Interviewer: A tryptophan stands out among the leucines, prolines and charged residues of this site on a bacterial methylated-DNA--protein-cysteine methyltransferase. The target sequence is: MSSKQPLRHIVVDTMVGPLTIGGDERHIRTVRFGGKGDGDRTRRPDISSLLLDEARSQLDQYFKGSRTRFDLPLLPAGTDFQKRVWRALSEIGYGQVLSYGELAVRLGNVHLARAVGQAANRNPLPIFIPCHRLVGTGGWIGGFAPGEELKRVLLAHEGARGAKSP

The starting minibinder is: EEDPETPTGGTSREALGRTIRRQIRRAKAAGDRRRLRELRAIAHAALAYRFISRRTFRRLIRLLNQ

Co-folded model of the target and the binder:
Amino acid sequence: MSSKQPLRHIVVDTMVGPLTIGGDERHIRTVRFGGKGDGDRTRRPDISSLLLDEARSQLDQYFKGSRTRFDLPLLPAGTDFQKRVWRALSEIGYGQVLSYGELAVRLGNVHLARAVGQAANRNPLPIFIPCHRLVGTGGWIGGFAPGEELKRVLLAHEGARGAKSP
Amino acid sequence: EEDPETPTGGTSREALGRTIRRQIRRAKAAGDRRRLRELRAIAHAALAYRFISRRTFRRLIRLLNQ
Repeated sequence: MSSKQPLRHIVVDTMVGPLTIGGDERHIRTVRFGGKGDGDRTRRPDISSLLLDEARSQLDQYFKGSRTRFDLPLLPAGTDFQKRVWRALSEIGYGQVLSYGELAVRLGNVHLARAVGQAANRNPLPIFIPCHRLVGTGGWIGGFAPGEELKRVLLAHEGARGAKSP
Repeated sequence: EEDPETPTGGTSREALGRTIRRQIRRAKAAGDRRRLRELRAIAHAALAYRFISRRTFRRLIRLLNQ
């Protein structure tokens, strides 16, 4: 089977602004904050358009509050360590947070906290892989590649108040 | 890596199958017959490319025929 399909993109308008989502015929590969309202130029539906339509639907449900988990064929590109971090991020539940150190402990070594933060910052699929749920200690929200204000909006949307908030 | 794992668990093939199923259910709920024809064609393409299993394909076709 071919693994070199060109990415198709859509722009999804959300409460955090437009999101540009890229996918091929098997996977959703990228999410970027921003973008212009480029419509699907092809009129013939294909697997990639189906995947992008589903991604749009799940994002709409998420921002409306009716979805707390994403179920999409995600395939982020990265190193083995980055993928371990992104998988661990995906296990942090909606409305929950972990500190960089806590996630590092889950990966086997608290001293990985800085490296965990760097990997999270390079997440190619924000929101779908919830890097916004990784925070600093003592009330510090931590970095977020699209900007700390967007991170605050996402956390507030989820009602996140810390590890033990309902 | 013929069927890589997704970060949210399970395999890419399984996630794609579930995605197609959701789209079919949505189109049925909307009474969108054109979309259902498109989804049938997409299911056939996904099987032909081996992106979904034969078992998944049969399930999707059964749902489309309901």

How should I read the results?

Designer: Every structure and binding change here is a model's prediction, not an observation. Each candidate is compared with the template, the best design so far.

Interviewer: Does Q23Y make the binder less sticky?

Designer: Yes, far less, by prediction. In the binder's first helix, Q23 lies against target L50 and hydrogen-bonds to E54. Tyrosine yields no reliable pose, perhaps because its ring is too bulky here.

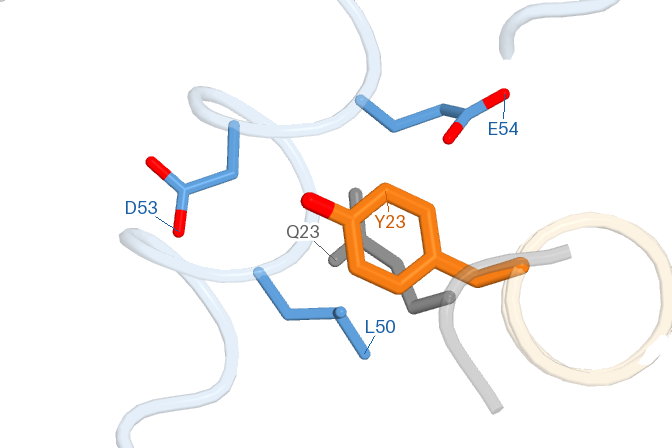
Q23Y near target L50, D53 and E54, with the old side chain gray, the new one orange and target residues blue. Throughout, dashed lines are the polar contacts of just the one model drawn; the text goes by what most predictions agree on, which may be fewer bonds.

Interviewer: Describe the affinity change from R26M, along that helix.

Designer: Predicted affinity holds about steady. Arginine forms a salt bridge with target E54 and a hydrogen bond with S57, while methionine only grazes them. Those polar links seem dispensable.

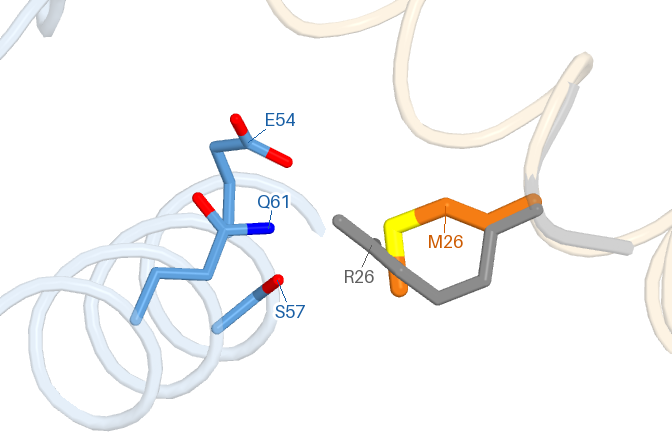
R26M near target E54, S57 and Q61.

Interviewer: Does Y49R, in the second helix, weaken or strengthen the association?

Designer: It strengthens it, in the model. Tyrosine hardly reaches target M1 and E25, whereas arginine forms a salt bridge with E25, the likely source of the gain. Binder L16 also picks up target I47. This becomes the template.

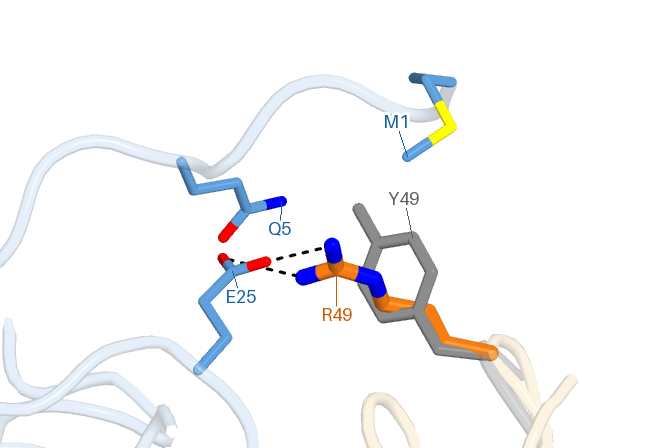
Y49R near target M1, Q5 and E25.

Interviewer: What consequence does F51R have?

Designer: Predicted binding becomes weaker. From a binder loop, F51 rests on the target's E25, R26 and I47. Arginine keeps only the target's R26, setting positive charge beside positive charge. Repulsion and lost packing probably both matter.

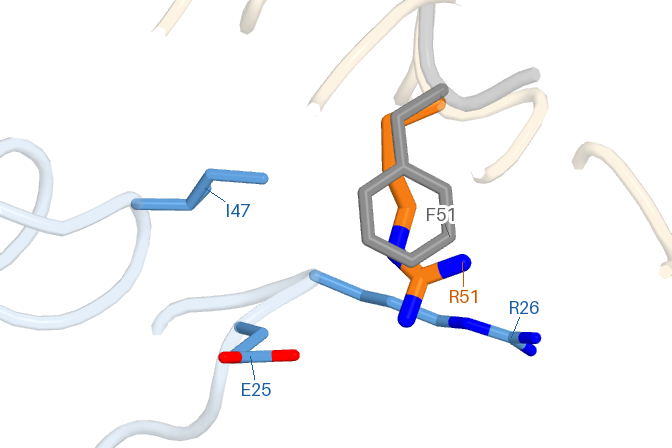
F51R near target E25, R26 and I47.

Interviewer: I'm worried T19F might wreck binding. Should I be?

Designer: No, predicted binding hardly moves. This first-helix threonine touches target L50, L51 and E54. Phenylalanine adds P73, but binder T6 loses that proline, and binder L16 trades target I47 and L51 for R26. The changes may cancel.

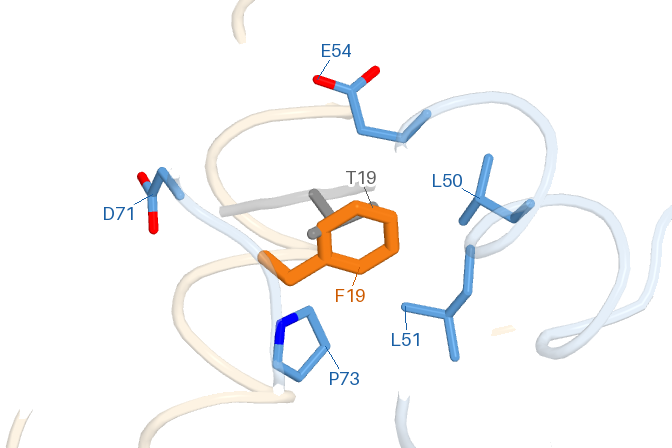
T19F near target L50, L51, E54 and P73.

Interviewer: With P7Y, is the binder less sticky?

Designer: No, it is predicted to be stickier. In the binder's N-terminal loop, proline contacts target L74, P76 and I129. Tyrosine keeps these, reaches W86 and R87, and makes a backbone-to-backbone hydrogen bond with L74. Unlike proline, it has a backbone NH to offer. Binder T8 also settles against target F70, D71 and L72. The template now carries Y7 and R49.

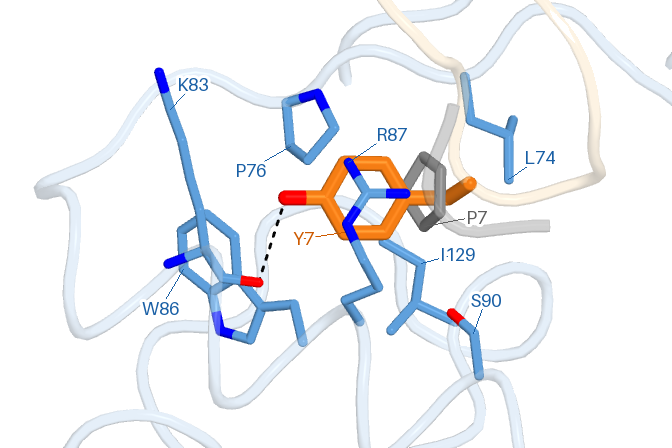
P7Y near target L74, P76, W86, R87 and I129.

Interviewer: How does affinity respond to Y7E?

Designer: Predicted affinity falls sharply. Glutamate holds none of tyrosine's contacts, and binder P4 and T6 let go of target L75 and P73. A charged group is probably a poor match for this largely nonpolar patch.

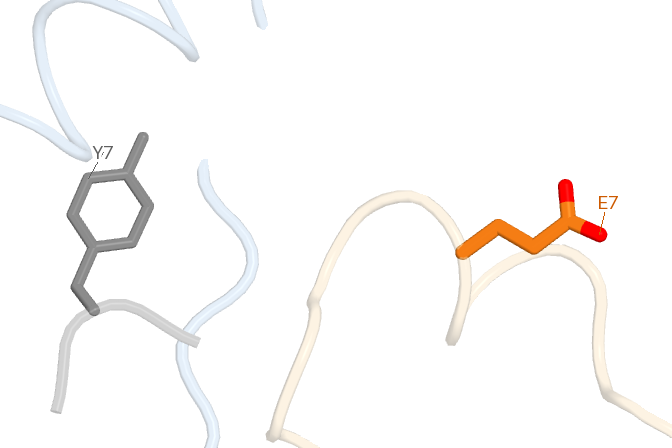
Y7E, with the old binder laid onto the new pose and no target residue close enough to draw.

Interviewer: Does R18K weaken or strengthen the association?

Designer: Neither, to any clear degree, in the model. Lysine loses this first-helix arginine's packing against target D71 but preserves the salt bridge, so either positive side chain appears to serve.

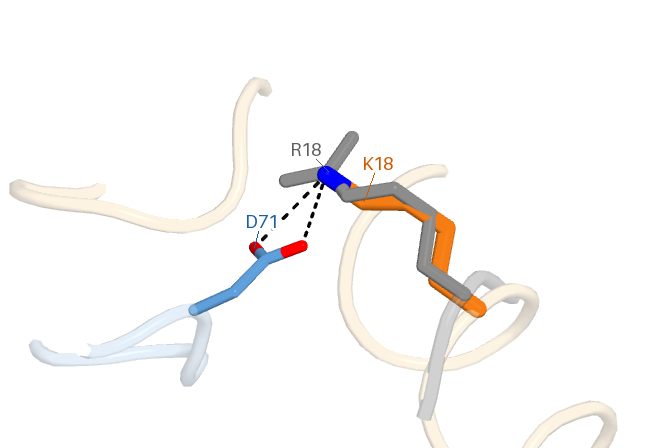
R18K near target D71.

Interviewer: What does T19I do to binding?

Designer: Predicted binding is essentially unchanged. Isoleucine keeps target L50 and E54 and exchanges L51 for P73, while binder Y7 loses its backbone bond to target L74. As with phenylalanine, a greasier side chain brings no net benefit.

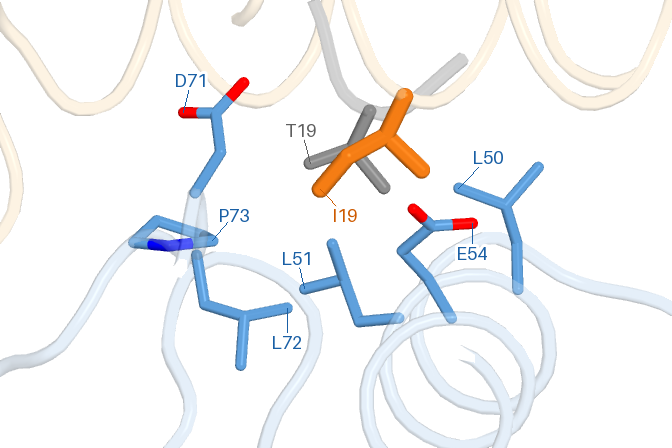
T19I near target L50, L51, E54 and P73.

Interviewer: Should I worry about R22I?

Designer: No, it seems to leave predicted binding alone. From the first helix, arginine forms salt bridges with target E54 and D71 but sits near the positive R67. Isoleucine simply touches E54. Shedding a repulsion may offset the lost attraction, although binder R26 now approaches target R67.

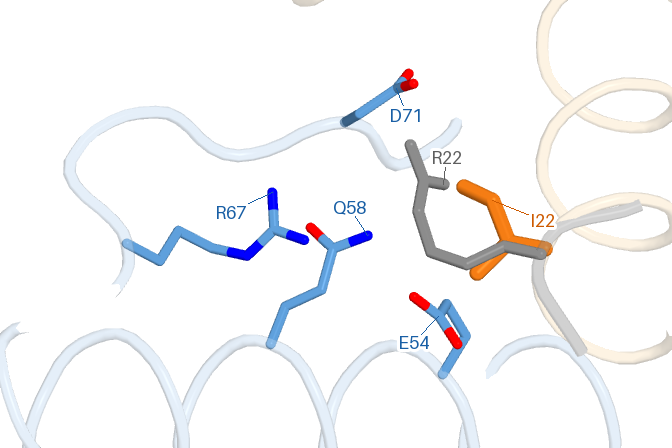
R22I near target E54, R67 and D71.

Interviewer: Does Y7L make the binder less sticky?

Designer: No, it is about equally sticky, by prediction. Leucine matches tyrosine's packing on target L74, P76, W86, R87 and I129 and retains the backbone bond. That suggests hydrophobic bulk is enough, with no need for a ring. The template keeps tyrosine.

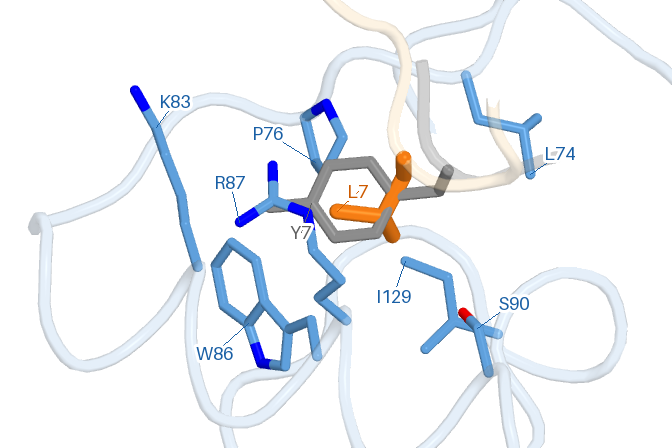
Y7L near target L74, P76, W86, R87 and I129.

Interviewer: Describe the effect of I20V on affinity.

Designer: Predicted affinity stays roughly level. Both side chains reach target L50 from the first helix, so isoleucine's extra carbon appears unnecessary.

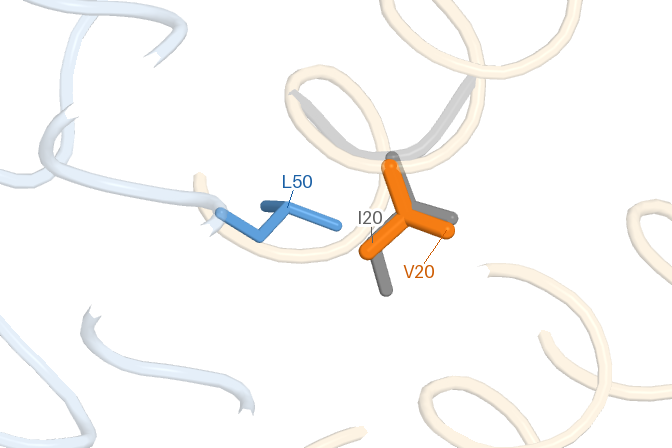
I20V near target L50.

Interviewer: Is the association weaker or stronger with I42N?

Designer: About the same, in the model. This second-helix isoleucine covers target P45, D46, I47 and L50, while asparagine retains only D46 and L50. Binder T19 also loses target L50, and binder Y7 its backbone bond. The contacts don't explain why this costs so little.

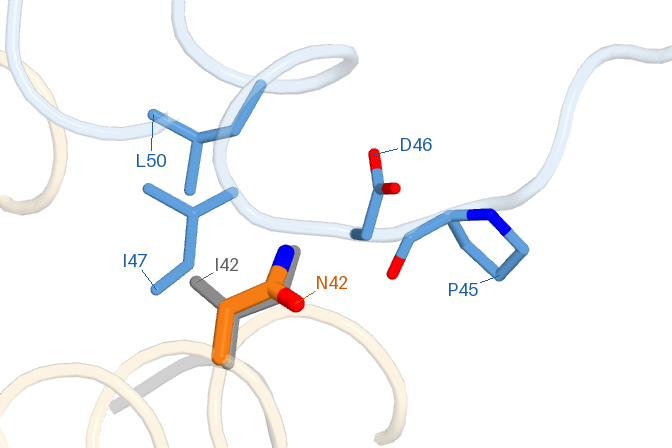
I42N near target P45, D46, I47 and L50.

Interviewer: What follows from Y7S?

Designer: Predicted binding becomes much weaker. Serine makes no lasting contact where tyrosine spans target L74 to W86, and binder T6 and T8 lose target P73 and D71. Serine is uncharged, so glutamate's charge is probably not the whole story: this position seems to need nonpolar surface.

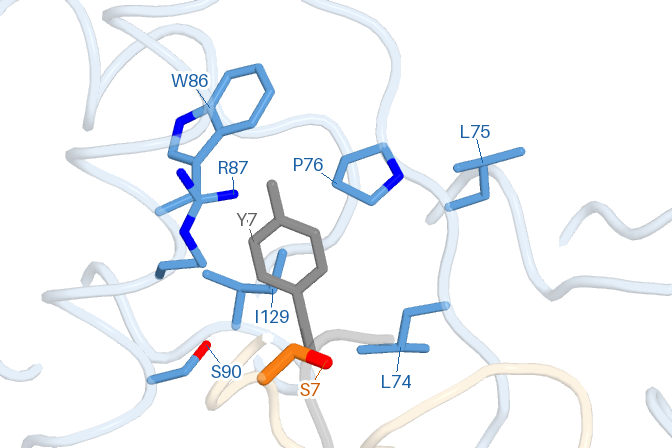
Y7S near target L74, P76, W86, R87 and I129.

Interviewer: Might T8F wreck binding?

Designer: Binding is predicted to worsen. Threonine lies against target F70, D71 and L74 and hydrogen-bonds to the backbone of L72. Phenylalanine instead occupies target P76, W86, R87, S90 and I129, largely the patch that binder Y7 uses, and Y7 loses its backbone bond. The new ring seems to pull the loop out of register.

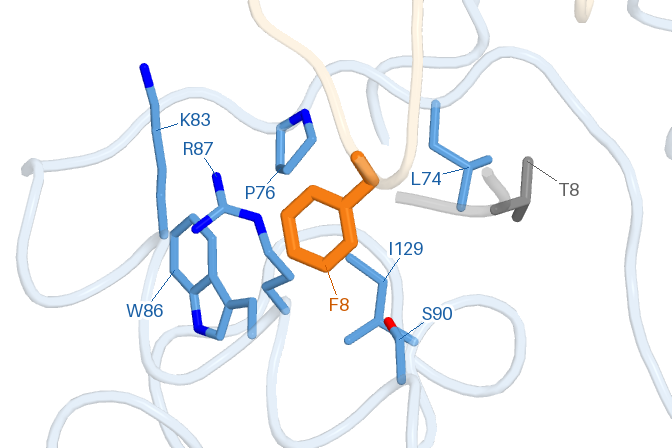
T8F near target P76, W86, R87, S90 and I129, with the old binder laid onto the new pose.

Interviewer: Is the A15V candidate less sticky?

Designer: No, the prediction is stickier. In the first helix, alanine touches only target P73, while valine also reaches L72, plausibly filling a small gap. Binder Y7 gains target K83, and binder Q23 bonds to the backbone of target L50, though some packing on target D71 and L51 goes. V15 joins the template.

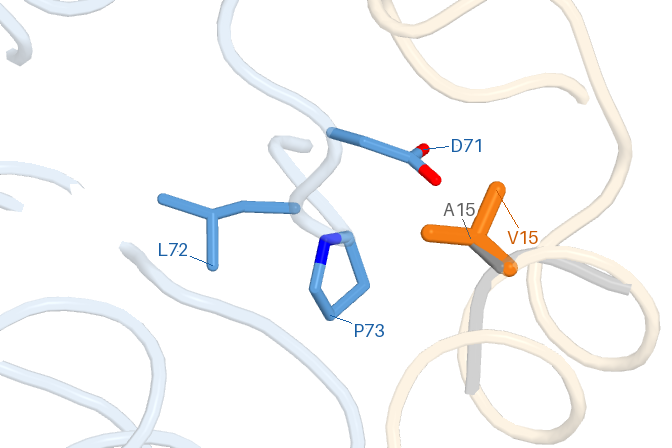
A15V near target D71, L72 and P73.

Interviewer: How does affinity change with T6S?

Designer: Predicted affinity falls. This loop threonine rests on target P73, and its backbone hydrogen-bonds to R87. Serine bonds to the backbone of target L72 instead, binder P4 leaves target L75, and binder Y7 loses its hydrogen bonds to target L74 and K83. Threonine's methyl group may help hold the loop in place.

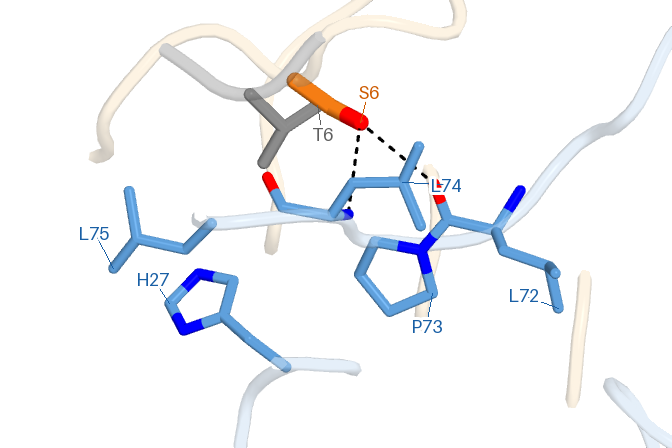
T6S near target L72, P73, L74 and L75.

Interviewer: Which design comes out best overall?

Designer: The one combining Y49R, P7Y and A15V, predicted to bind far better than the start, with a confidently modelled interface. Its sequence is: EEDPETYTGGTSREVLGRTIRRQIRRAKAAGDRRRLRELRAIAHAALARRFISRRTFRRLIRLLNQ

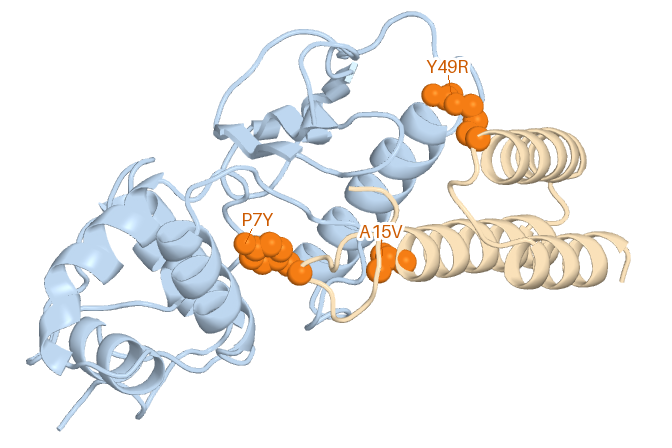
The final complex, with the target pale blue, the binder pale orange and side chains that differ from the start as orange spheres.

Interviewer: So what does this target want from a binder?

Designer: The predictions favor a sizeable hydrophobic side chain, tyrosine or leucine, at binder position 7, against target L74, P76, W86 and I129. They favor threonines on either side of it, valine at 15 against target L72 and P73, and glutamine at 23 by target L50 and E54. Farther along, they favor arginine at 49 facing target E25 and phenylalanine at 51 against target I47.

Binder positions 18, 19, 20, 22, 26 and 42 tolerate the individual substitutions tried, even some that remove salt bridges. The models argue against charged or small polar residues at binder position 7, serine at 6, bulky rings at 8 or 23, and a positive charge at 51 beside the target's R26.